Side-chain changes in a minibinder against a bacterial cyclophilin-like fold protein

The binder covered a largely aromatic surface of its target, a bacterial cyclophilin-like fold protein. Strands contributed tyrosines and a glutamate, a helical segment presented a proline and a tryptophan, and loops added further aromatic rings and a stretch rich in serine and glycine. All structures and effects described here were predicted, and none rests on a binding measurement.

Target sequence: MKRAIFIAIILAFSNLYGSNDMKIYVKANNNTVVFKLNNSTASKELYSQLPLKIKVENYSTNEKIFYPPNKLSTSNTPLANAKNGTLAYYAPWGNVVMFYKDFGTGSGLFELGSVESGKEDIPNLFGTIEITKD

Starting binder, 77 residues: QSLVEELAELFAELAETDRELADIFLEIYEEITGEPAPGTPSEFAEEFKSAFLNDPDFAERFLAYPEVQEVIAKYRQ

Here is the predicted structure of the unmutated complex.
Amino acid sequence: MKRAIFIAIILAFSNLYGSNDMKIYVKANNNTVVFKLNNSTASKELYSQLPLKIKVENYSTNEKIFYPPNKLSTSNTPLANAKNGTLAYYAPWGNVVMFYKDFGTGSGLFELGSVESGKEDIPNLFGTIEITKD
Amino acid sequence: QSLVEELAELFAELAETDRELADIFLEIYEEITGEPAPGTPSEFAEEFKSAFLNDPDFAERFLAYPEVQEVIAKYRQ
């Protein structure tokens, strides 16, 4: 009886504090792009800075970038092999990169995650974007 | 405009527009100077151009990299 109640309480706590995927919601101009973050140090540090209201910029012909207020630590963070929809961090410049075409690897390019929805809208992000946890 | 000035402008423009070349140029910049490059594409492009134009040792060492010689061959044809 008491062990069954204790197990039920633990299960209820697990449901309340259950694993939440770290997702970020990037919003601009009636577009919402959702990225699922990996469990890296850099991803956790980006997540901890949200919400953000910040300028998005173009770089090259395949990237939308923004500069988080605080640079990310890249310890325990995998190097990226960037494809269309990859979310990455370029440590030398301290910017977060949303790829909308395939790219590949770079010595300072770390993977933060990938697009879950709205991939086709990444190139349409411009001006000031809002980045939230929900 | 001298060849050195033309190359400085080319490399600065490529640093702002080509991720693969920018990554290569940043790595070479840090190898030569021993210091990290500045933190935005435009800030790096300006710092790079200044170093290339005003530091003959930097320019000579940068141009000696095979990757850089390949860029020059590609963009000056």
């Amino acid at each position: 009886m008491k062990r069954a109640i204790f197990i039920a309480i633990i299960l209820a706590f697990s449901n309340l504090y259950g694993s939440n995927d770290m997702k970020i919601y990037v919003k601009a101009n009636n577009n919402t792009v959702v990225f699922k973050l990996n469990n890296s140090t850099a991803s956790k540090e980006l997540y901890s800075q949200l919400p953000l209201k910040i300028k998005v910029e173009n770089y090259s012909t395949n990237e939308k970038i923004f500069y988080p207020p605080n640079k990310l630590s890249t310890s325990n963070t995998p190097l990226a092999n960037a494809k269309n929809g990859t979310l990455a961090y370029y440590a030398p410049w301290g910017n977060v990169v949303m790829f909308y075409k395939d790219f590949g690897t770079g010595s300072g390019l770390f993977e933060l995650g990938s697009v879950e929805s709205g991939k086709e809208d990444i190139p349409n992000l411009f001006g000031t974007i809002e980045i939230t946890k929900d | 405009q001298s060849l050195v000035e033309e190359l400085a402008e080319l490399f600065a423009e490529l640093a702002e527009t080509d991720r693969e070349l920018a990554d290569i140029f940043l790595e070479i910049y840090e190898e030569i100077t021993g210091e990290p490059a500045p933190g935005t594409p435009s800030e790096f492009a300006e710092e790079f151009k200044s170093a290339f134009l005003n530091d003959p040792d930097f320019a000579e060492r940068f141009l000696a990299y095979p990757e850089v010689q390949e860029v020059i061959a590609k963009y000056r044809q």

The binder's second helix made most of the starting contacts, through Arg19, Glu20, Ala22, Asp23 and Leu26. It was supported by Ala15 and Thr17 at the end of the first helix, Thr40 in a loop and Pro41 in the third helix. Each step was made on, and compared with, the best design so far, called the template.

Step 1 was T17N+D23Y+P38Q. The backbone of Thr17 had hydrogen-bonded to target Ser60, Asp23 had hydrogen-bonded to target Tyr90 and Ser107, and loop residue Pro38 had grazed target Pro92 and Trp93. The predicted effect was negative. The variant could not be placed reliably on the target. A bulky tyrosine may have disrupted the aspartate's hydrogen bonds, although no change was isolated.

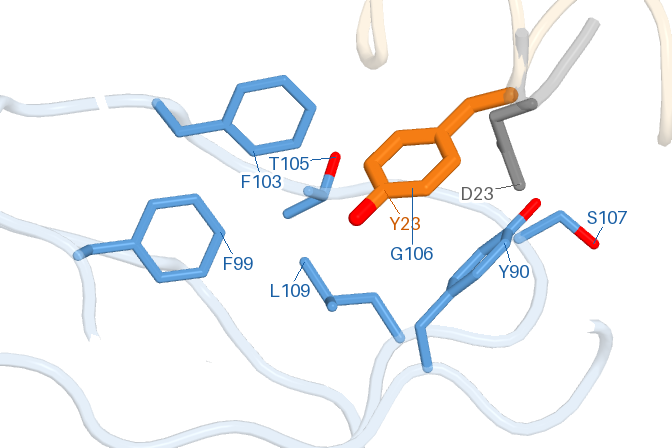
D23Y, with the old side chain in gray, the new one in orange and target residues, including Tyr90 and Ser107, in blue. In every panel, a dashed line is a polar contact in that particular model; only those that persist from model to model count as bonds in the text.

Step 2 introduced E16Y+T40M+F44V. Glu16, in the first helix, had brushed target Tyr59 and Ser60, Thr40 had rested on target Tyr67, and Phe44, in the third helix, had just reached target Trp93. The combination was predicted to impair binding. No dependable complex emerged, so the contacts could not identify a cause.

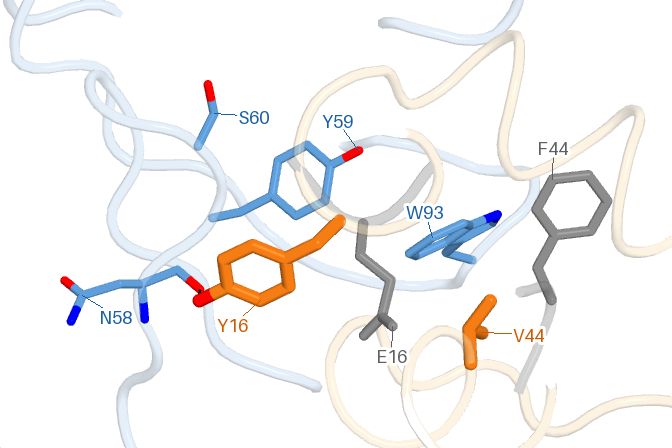
E16Y and F44V with target Tyr59, Ser60 and Trp93.

Step 3, E16M, replaced only the glutamate at the edge of target Tyr59 and Ser60. The predicted effect was neutral, and the template was kept. Methionine touched the same residues just as lightly, suggesting that the negative charge here contributed little.

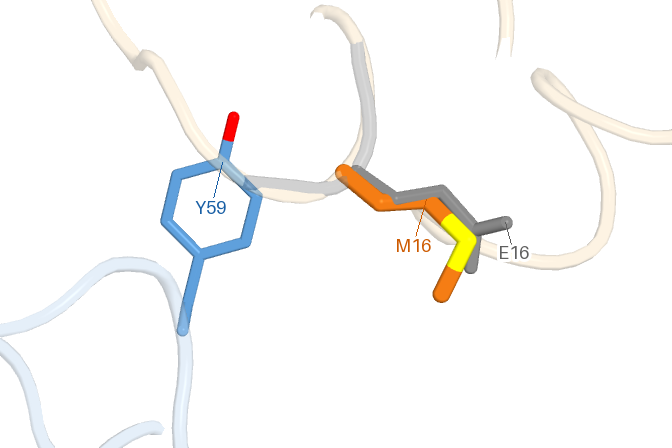
E16M beside target Tyr59.

Step 4, E16K+R19M, changed that peripheral glutamate together with Arg19, which had formed a salt bridge with target Glu63 amid Tyr59, Tyr90, Trp93 and Phe103. Binding was predicted to be impaired, and the binder's placement became uncertain. Methionine can lie against aromatic rings but cannot pair with a carboxylate, making loss of the salt bridge a plausible cause, though E16K may have contributed.

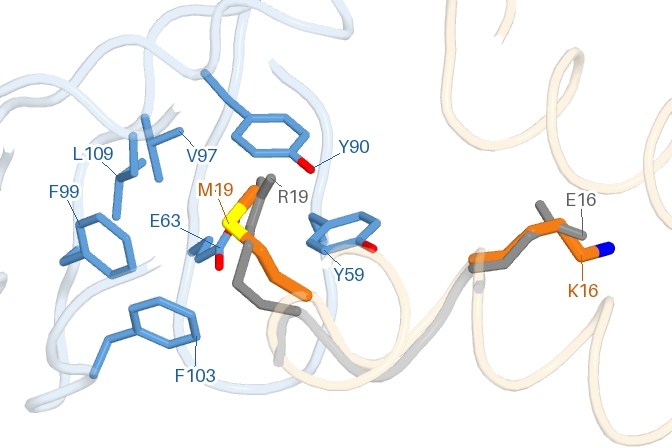
E16K+R19M near target Tyr59, Glu63, Tyr90 and Phe103.

In step 5, T17V+A22I+A37S, the original residues had met target Ser60 through a backbone hydrogen bond, Trp93 through packing and Pro92 through a faint contact, respectively. The predicted effect was negative. No convincing bound arrangement was found. Isoleucine may have been too large for the space beside the tryptophan, but its effect could not be separated from the others.

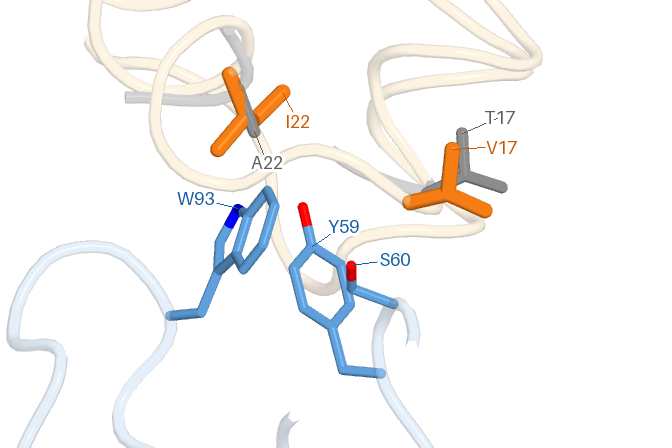
T17V and A22I with target Tyr59, Ser60 and Trp93.

Step 6 made T17D alone, where the threonine backbone had bonded to target Ser60. Predicted binding was essentially unchanged, and the change was not adopted. Asp17 kept that bond and added one to the serine's backbone, while binder Arg19 lost its packing against target Trp93. The gain and loss may have offset each other.

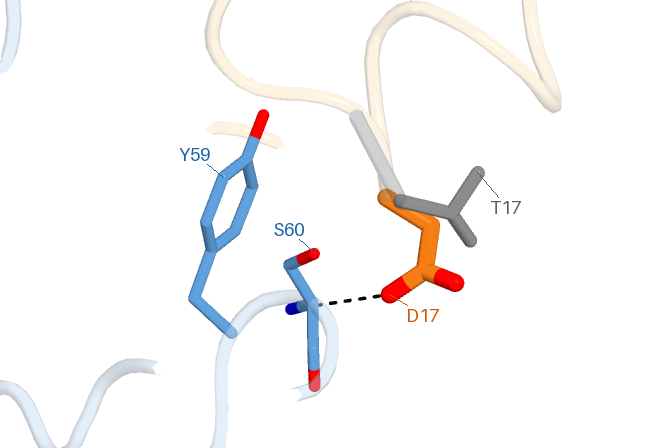
T17D beside target Tyr59 and Ser60.

Step 7 was E20Y+P38R+P41S. Glu20 had lain against target Phe103, Pro38 had skimmed target Pro92 and Trp93, and Pro41 had sat against target Tyr59 and Trp93. These changes were predicted to impair binding and yielded no reliable complex. One possible contributor was the small, polar serine, which offers aromatic rings less nonpolar surface than proline does.

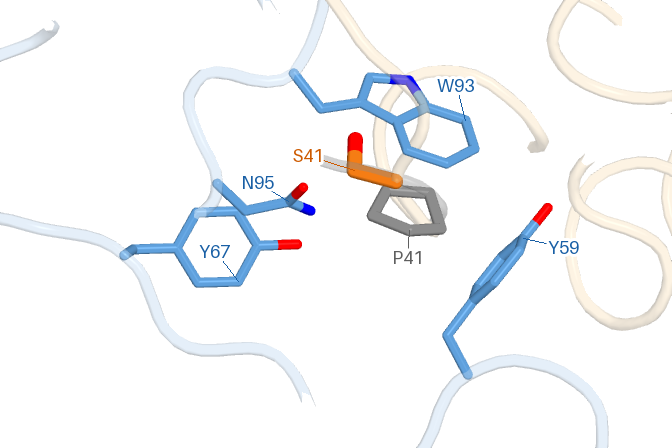
P41S overlaid on the template's pose, with target Tyr59, Tyr67, Trp93 and Asn95.

Step 8, L26V, shortened a side chain that had contacted target Tyr90 and Trp93. The predicted effect was positive, and the variant became the template. Val26 lay against target Pro92 and Trp93, and binder Phe44 now also packed against the tryptophan. The smaller residue probably let the second and third helices settle more closely around that ring.

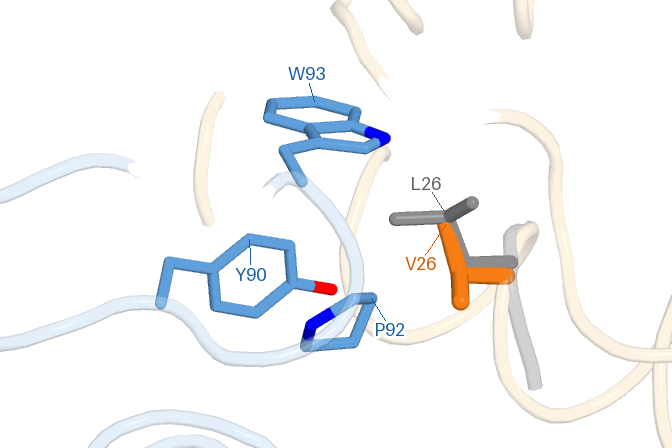
L26V with target Tyr90, Pro92 and Trp93.

Step 9 combined T17S+E20K+P41M. Thr17 had bonded to target Ser60, Glu20 had leaned on target Phe103, and Pro41 had contacted target Tyr59 and Trp93. The set was predicted to improve binding, and all three changes were carried forward. Ser17 kept the backbone bond, whereas Lys20 only grazed the phenylalanine. Met41 retained the proline's packing partners and gained a backbone hydrogen bond to target Tyr67. Elsewhere, the backbone of binder Asp18 bonded to target Tyr59, and binder Arg19 lost its packing with target Trp93. Methionine has the backbone NH that proline lacks, which may explain its new bond, but the improvement could be assigned only to the set.

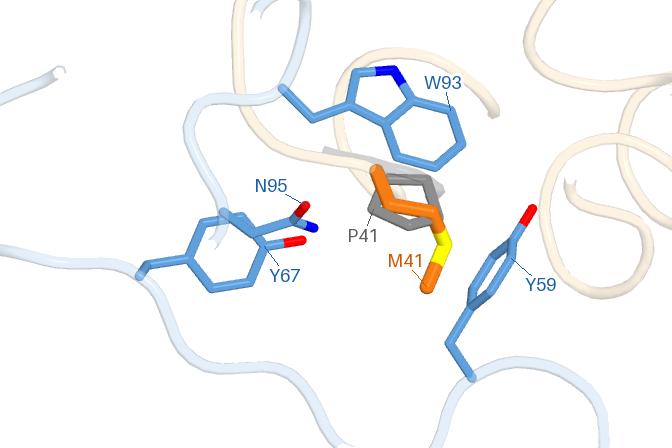
P41M with target Tyr59, Tyr67, Trp93 and Asn95.

Step 10, V26L, restored leucine where valine had contacted target Pro92 and Trp93. The predicted effect was strongly negative. Leucine touched both residues and target Tyr90 as well, so lost contacts did not explain the result. Together with step 8, this suggested that a compact fit mattered more here than additional contact.

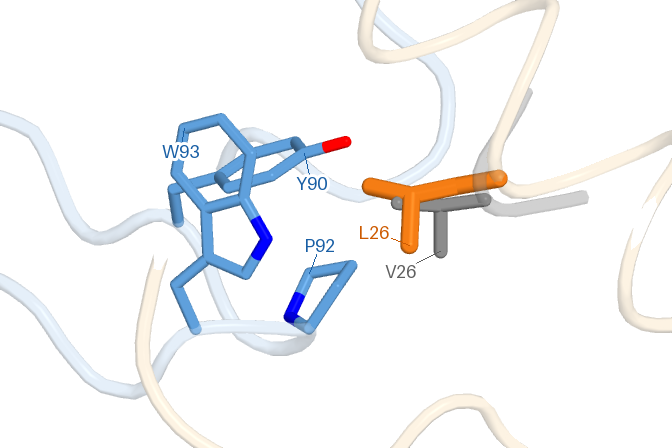
V26L with target Tyr90, Pro92 and Trp93.

Step 11 was R19Q+M41W. Arg19 had paired with target Glu63 among aromatic rings, and Met41 had engaged target Tyr59, Tyr67 and Trp93. The pair was predicted to impair binding severely, and no trustworthy placement remained. Neutral glutamine cannot form the salt bridge and a rigid tryptophan may not fit the methionine's space, so either could have been responsible.

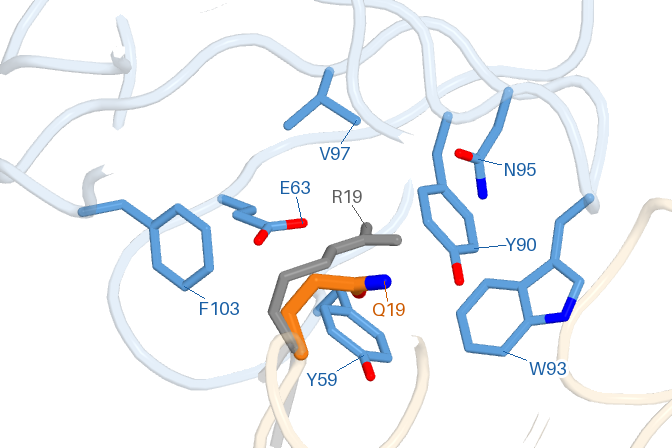
R19Q overlaid on the template's pose, near target Tyr59, Glu63, Tyr90 and Trp93.

Step 12, A22V, enlarged the alanine lying against target Trp93. The predicted effect was strongly negative, with no well-defined complex. Because this change stood alone, it suggested that the helix approached the target too closely here to accommodate a branched side chain, consistent with step 5.

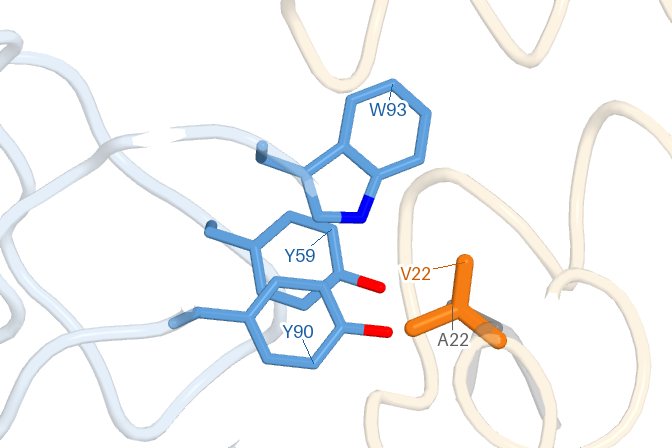
A22V with target Tyr59, Tyr90 and Trp93.

Step 13 introduced D23Y+A37R+M41I. Asp23 had hydrogen-bonded to target Tyr90 and Ser107 and to the backbone of Ser107 and Gly108. Loop residue Ala37 had brushed target Pro92, and Met41 had met target Tyr59, Tyr67 and Trp93. Binding was predicted to be greatly impaired, and the bound position was unresolved. As in step 1, loss of a short carboxylate suited to the target loop was a likely but unisolated cause.

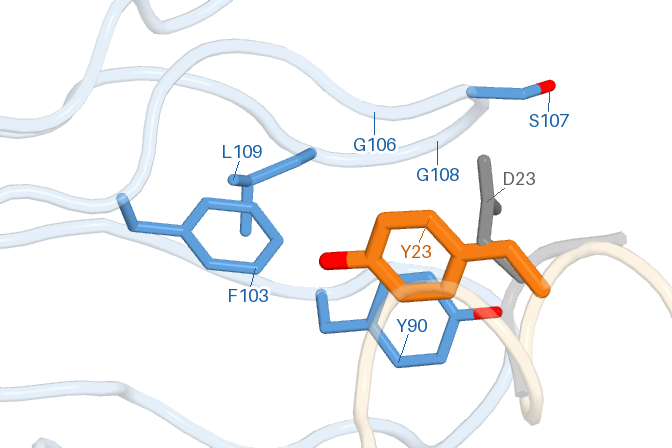
D23Y near target Tyr90, Gly106, Ser107 and Gly108.

Step 14, S17Q, lengthened the residue whose backbone bonded to target Ser60. The predicted effect was neutral, so serine stayed. Gln17 preserved the bond, and binder Arg19 regained packing with target Trp93. A contact made through the backbone would explain the tolerance for different polar side chains here.

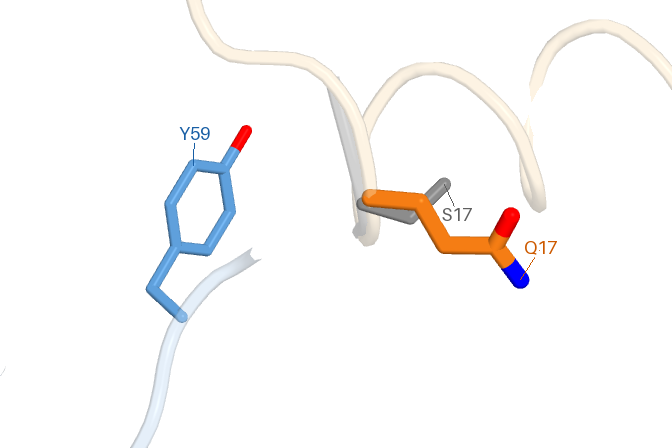
S17Q beside target Tyr59.

Step 15 made A15D, at an alanine whose backbone had hydrogen-bonded to target Tyr59. This was predicted to impair binding sharply. The variant had no reliable placement from which to read contacts, but bringing a carboxylate toward a largely aromatic surface may have cost it water without supplying a partner.

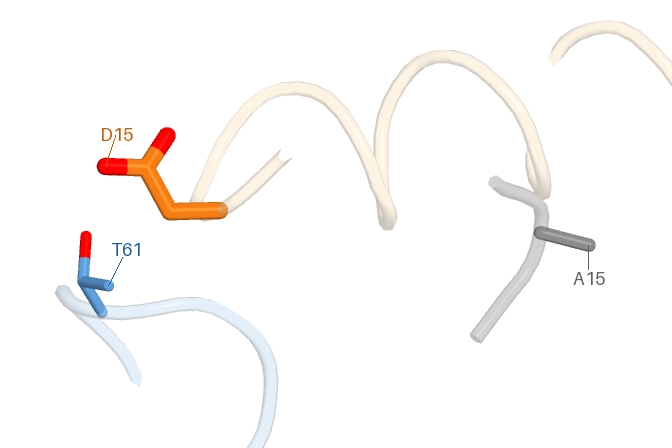
A15D overlaid on the template's pose, with target Thr61.

Step 16 was R19K+A22S+A37E. Arg19 had formed the salt bridge to target Glu63, Ala22 had abutted target Trp93, and Ala37 had lightly touched target Pro92. The predicted effect was strongly negative, and the complex was poorly defined. Lysine keeps the charge but lacks arginine's flat guanidinium group, and serine puts a hydroxyl into a nonpolar contact. Either, or the added glutamate, could have contributed.

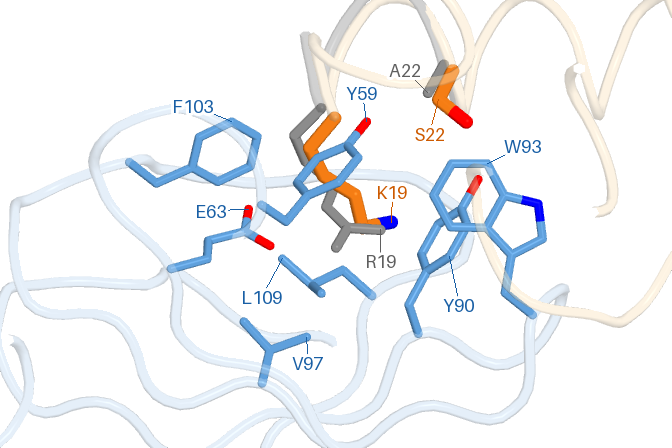
R19K and A22S overlaid on the template's pose, near target Tyr59, Glu63, Tyr90 and Trp93.

Step 17, A15I, again replaced the alanine bonded through its backbone to target Tyr59. The change was predicted to improve binding and entered the template. Ile15 kept the bond and also reached target Trp93. Its contrast with aspartate suggested that this position rewarded nonpolar surface directed at the tryptophan.

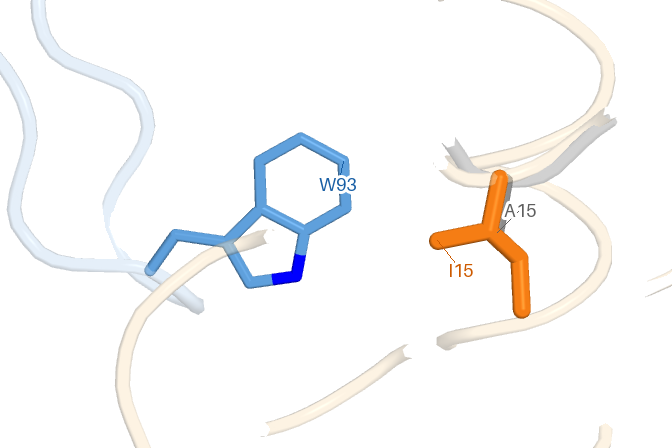
A15I beside target Trp93.

Step 18 was E16R+A59R. Glu16 had only grazed target Tyr59, and binder Ala59, in the fourth helix, had made no persistent target contact. The predicted effect was positive, and both changes were kept. Arg16 lightly touched target Tyr59 and Ser60, while binder Arg59 found no steady partner. The contacts did not explain the gain or show which change produced it.

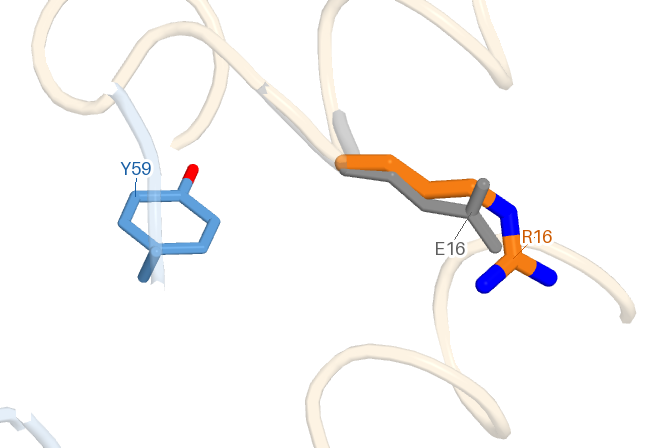
E16R beside target Tyr59.

The best design overall came from step 18 and carried A15I+E16R+T17S+E20K+L26V+P41M+A59R. Its predicted binding was greatly improved over the start, and its interface was modelled with confidence. In this complex, binder Arg19 contacted target Trp93, and binder Lys20 lay against target Phe103 while hydrogen-bonding to the backbone of target Thr105.

Final binder: QSLVEELAELFAELIRSDRKLADIFVEIYEEITGEPAPGTMSEFAEEFKSAFLNDPDFRERFLAYPEVQEVIAKYRQ

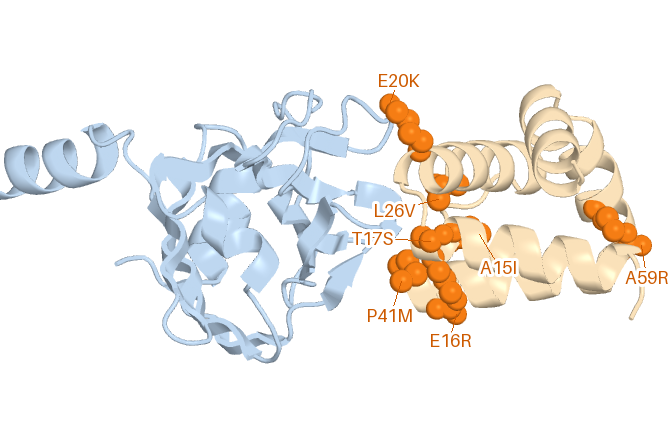
The final complex, with the target in pale blue, the binder in pale orange and side chains that differ from the start as orange spheres.

Overall, the predictions favored a binder that surrounded target Trp93 with nonpolar side chains of closely matched size: Ile15, a small Ala22, a compact Val26, Met41 and Phe44. They also favored keeping two polar anchors, Arg19 paired with target Glu63 among aromatic rings, and Asp23 bonded to target Tyr90 and the Ser107 loop, although both were replaced only alongside other changes. The backbone at binder positions 15, 17 and 41 bonded to target Tyr59, Ser60 and Tyr67, respectively, while positions 16 and 17 accepted varied side chains. The predictions most clearly disfavored aspartate at binder position 15, branching at 22 and the longer leucine at 26.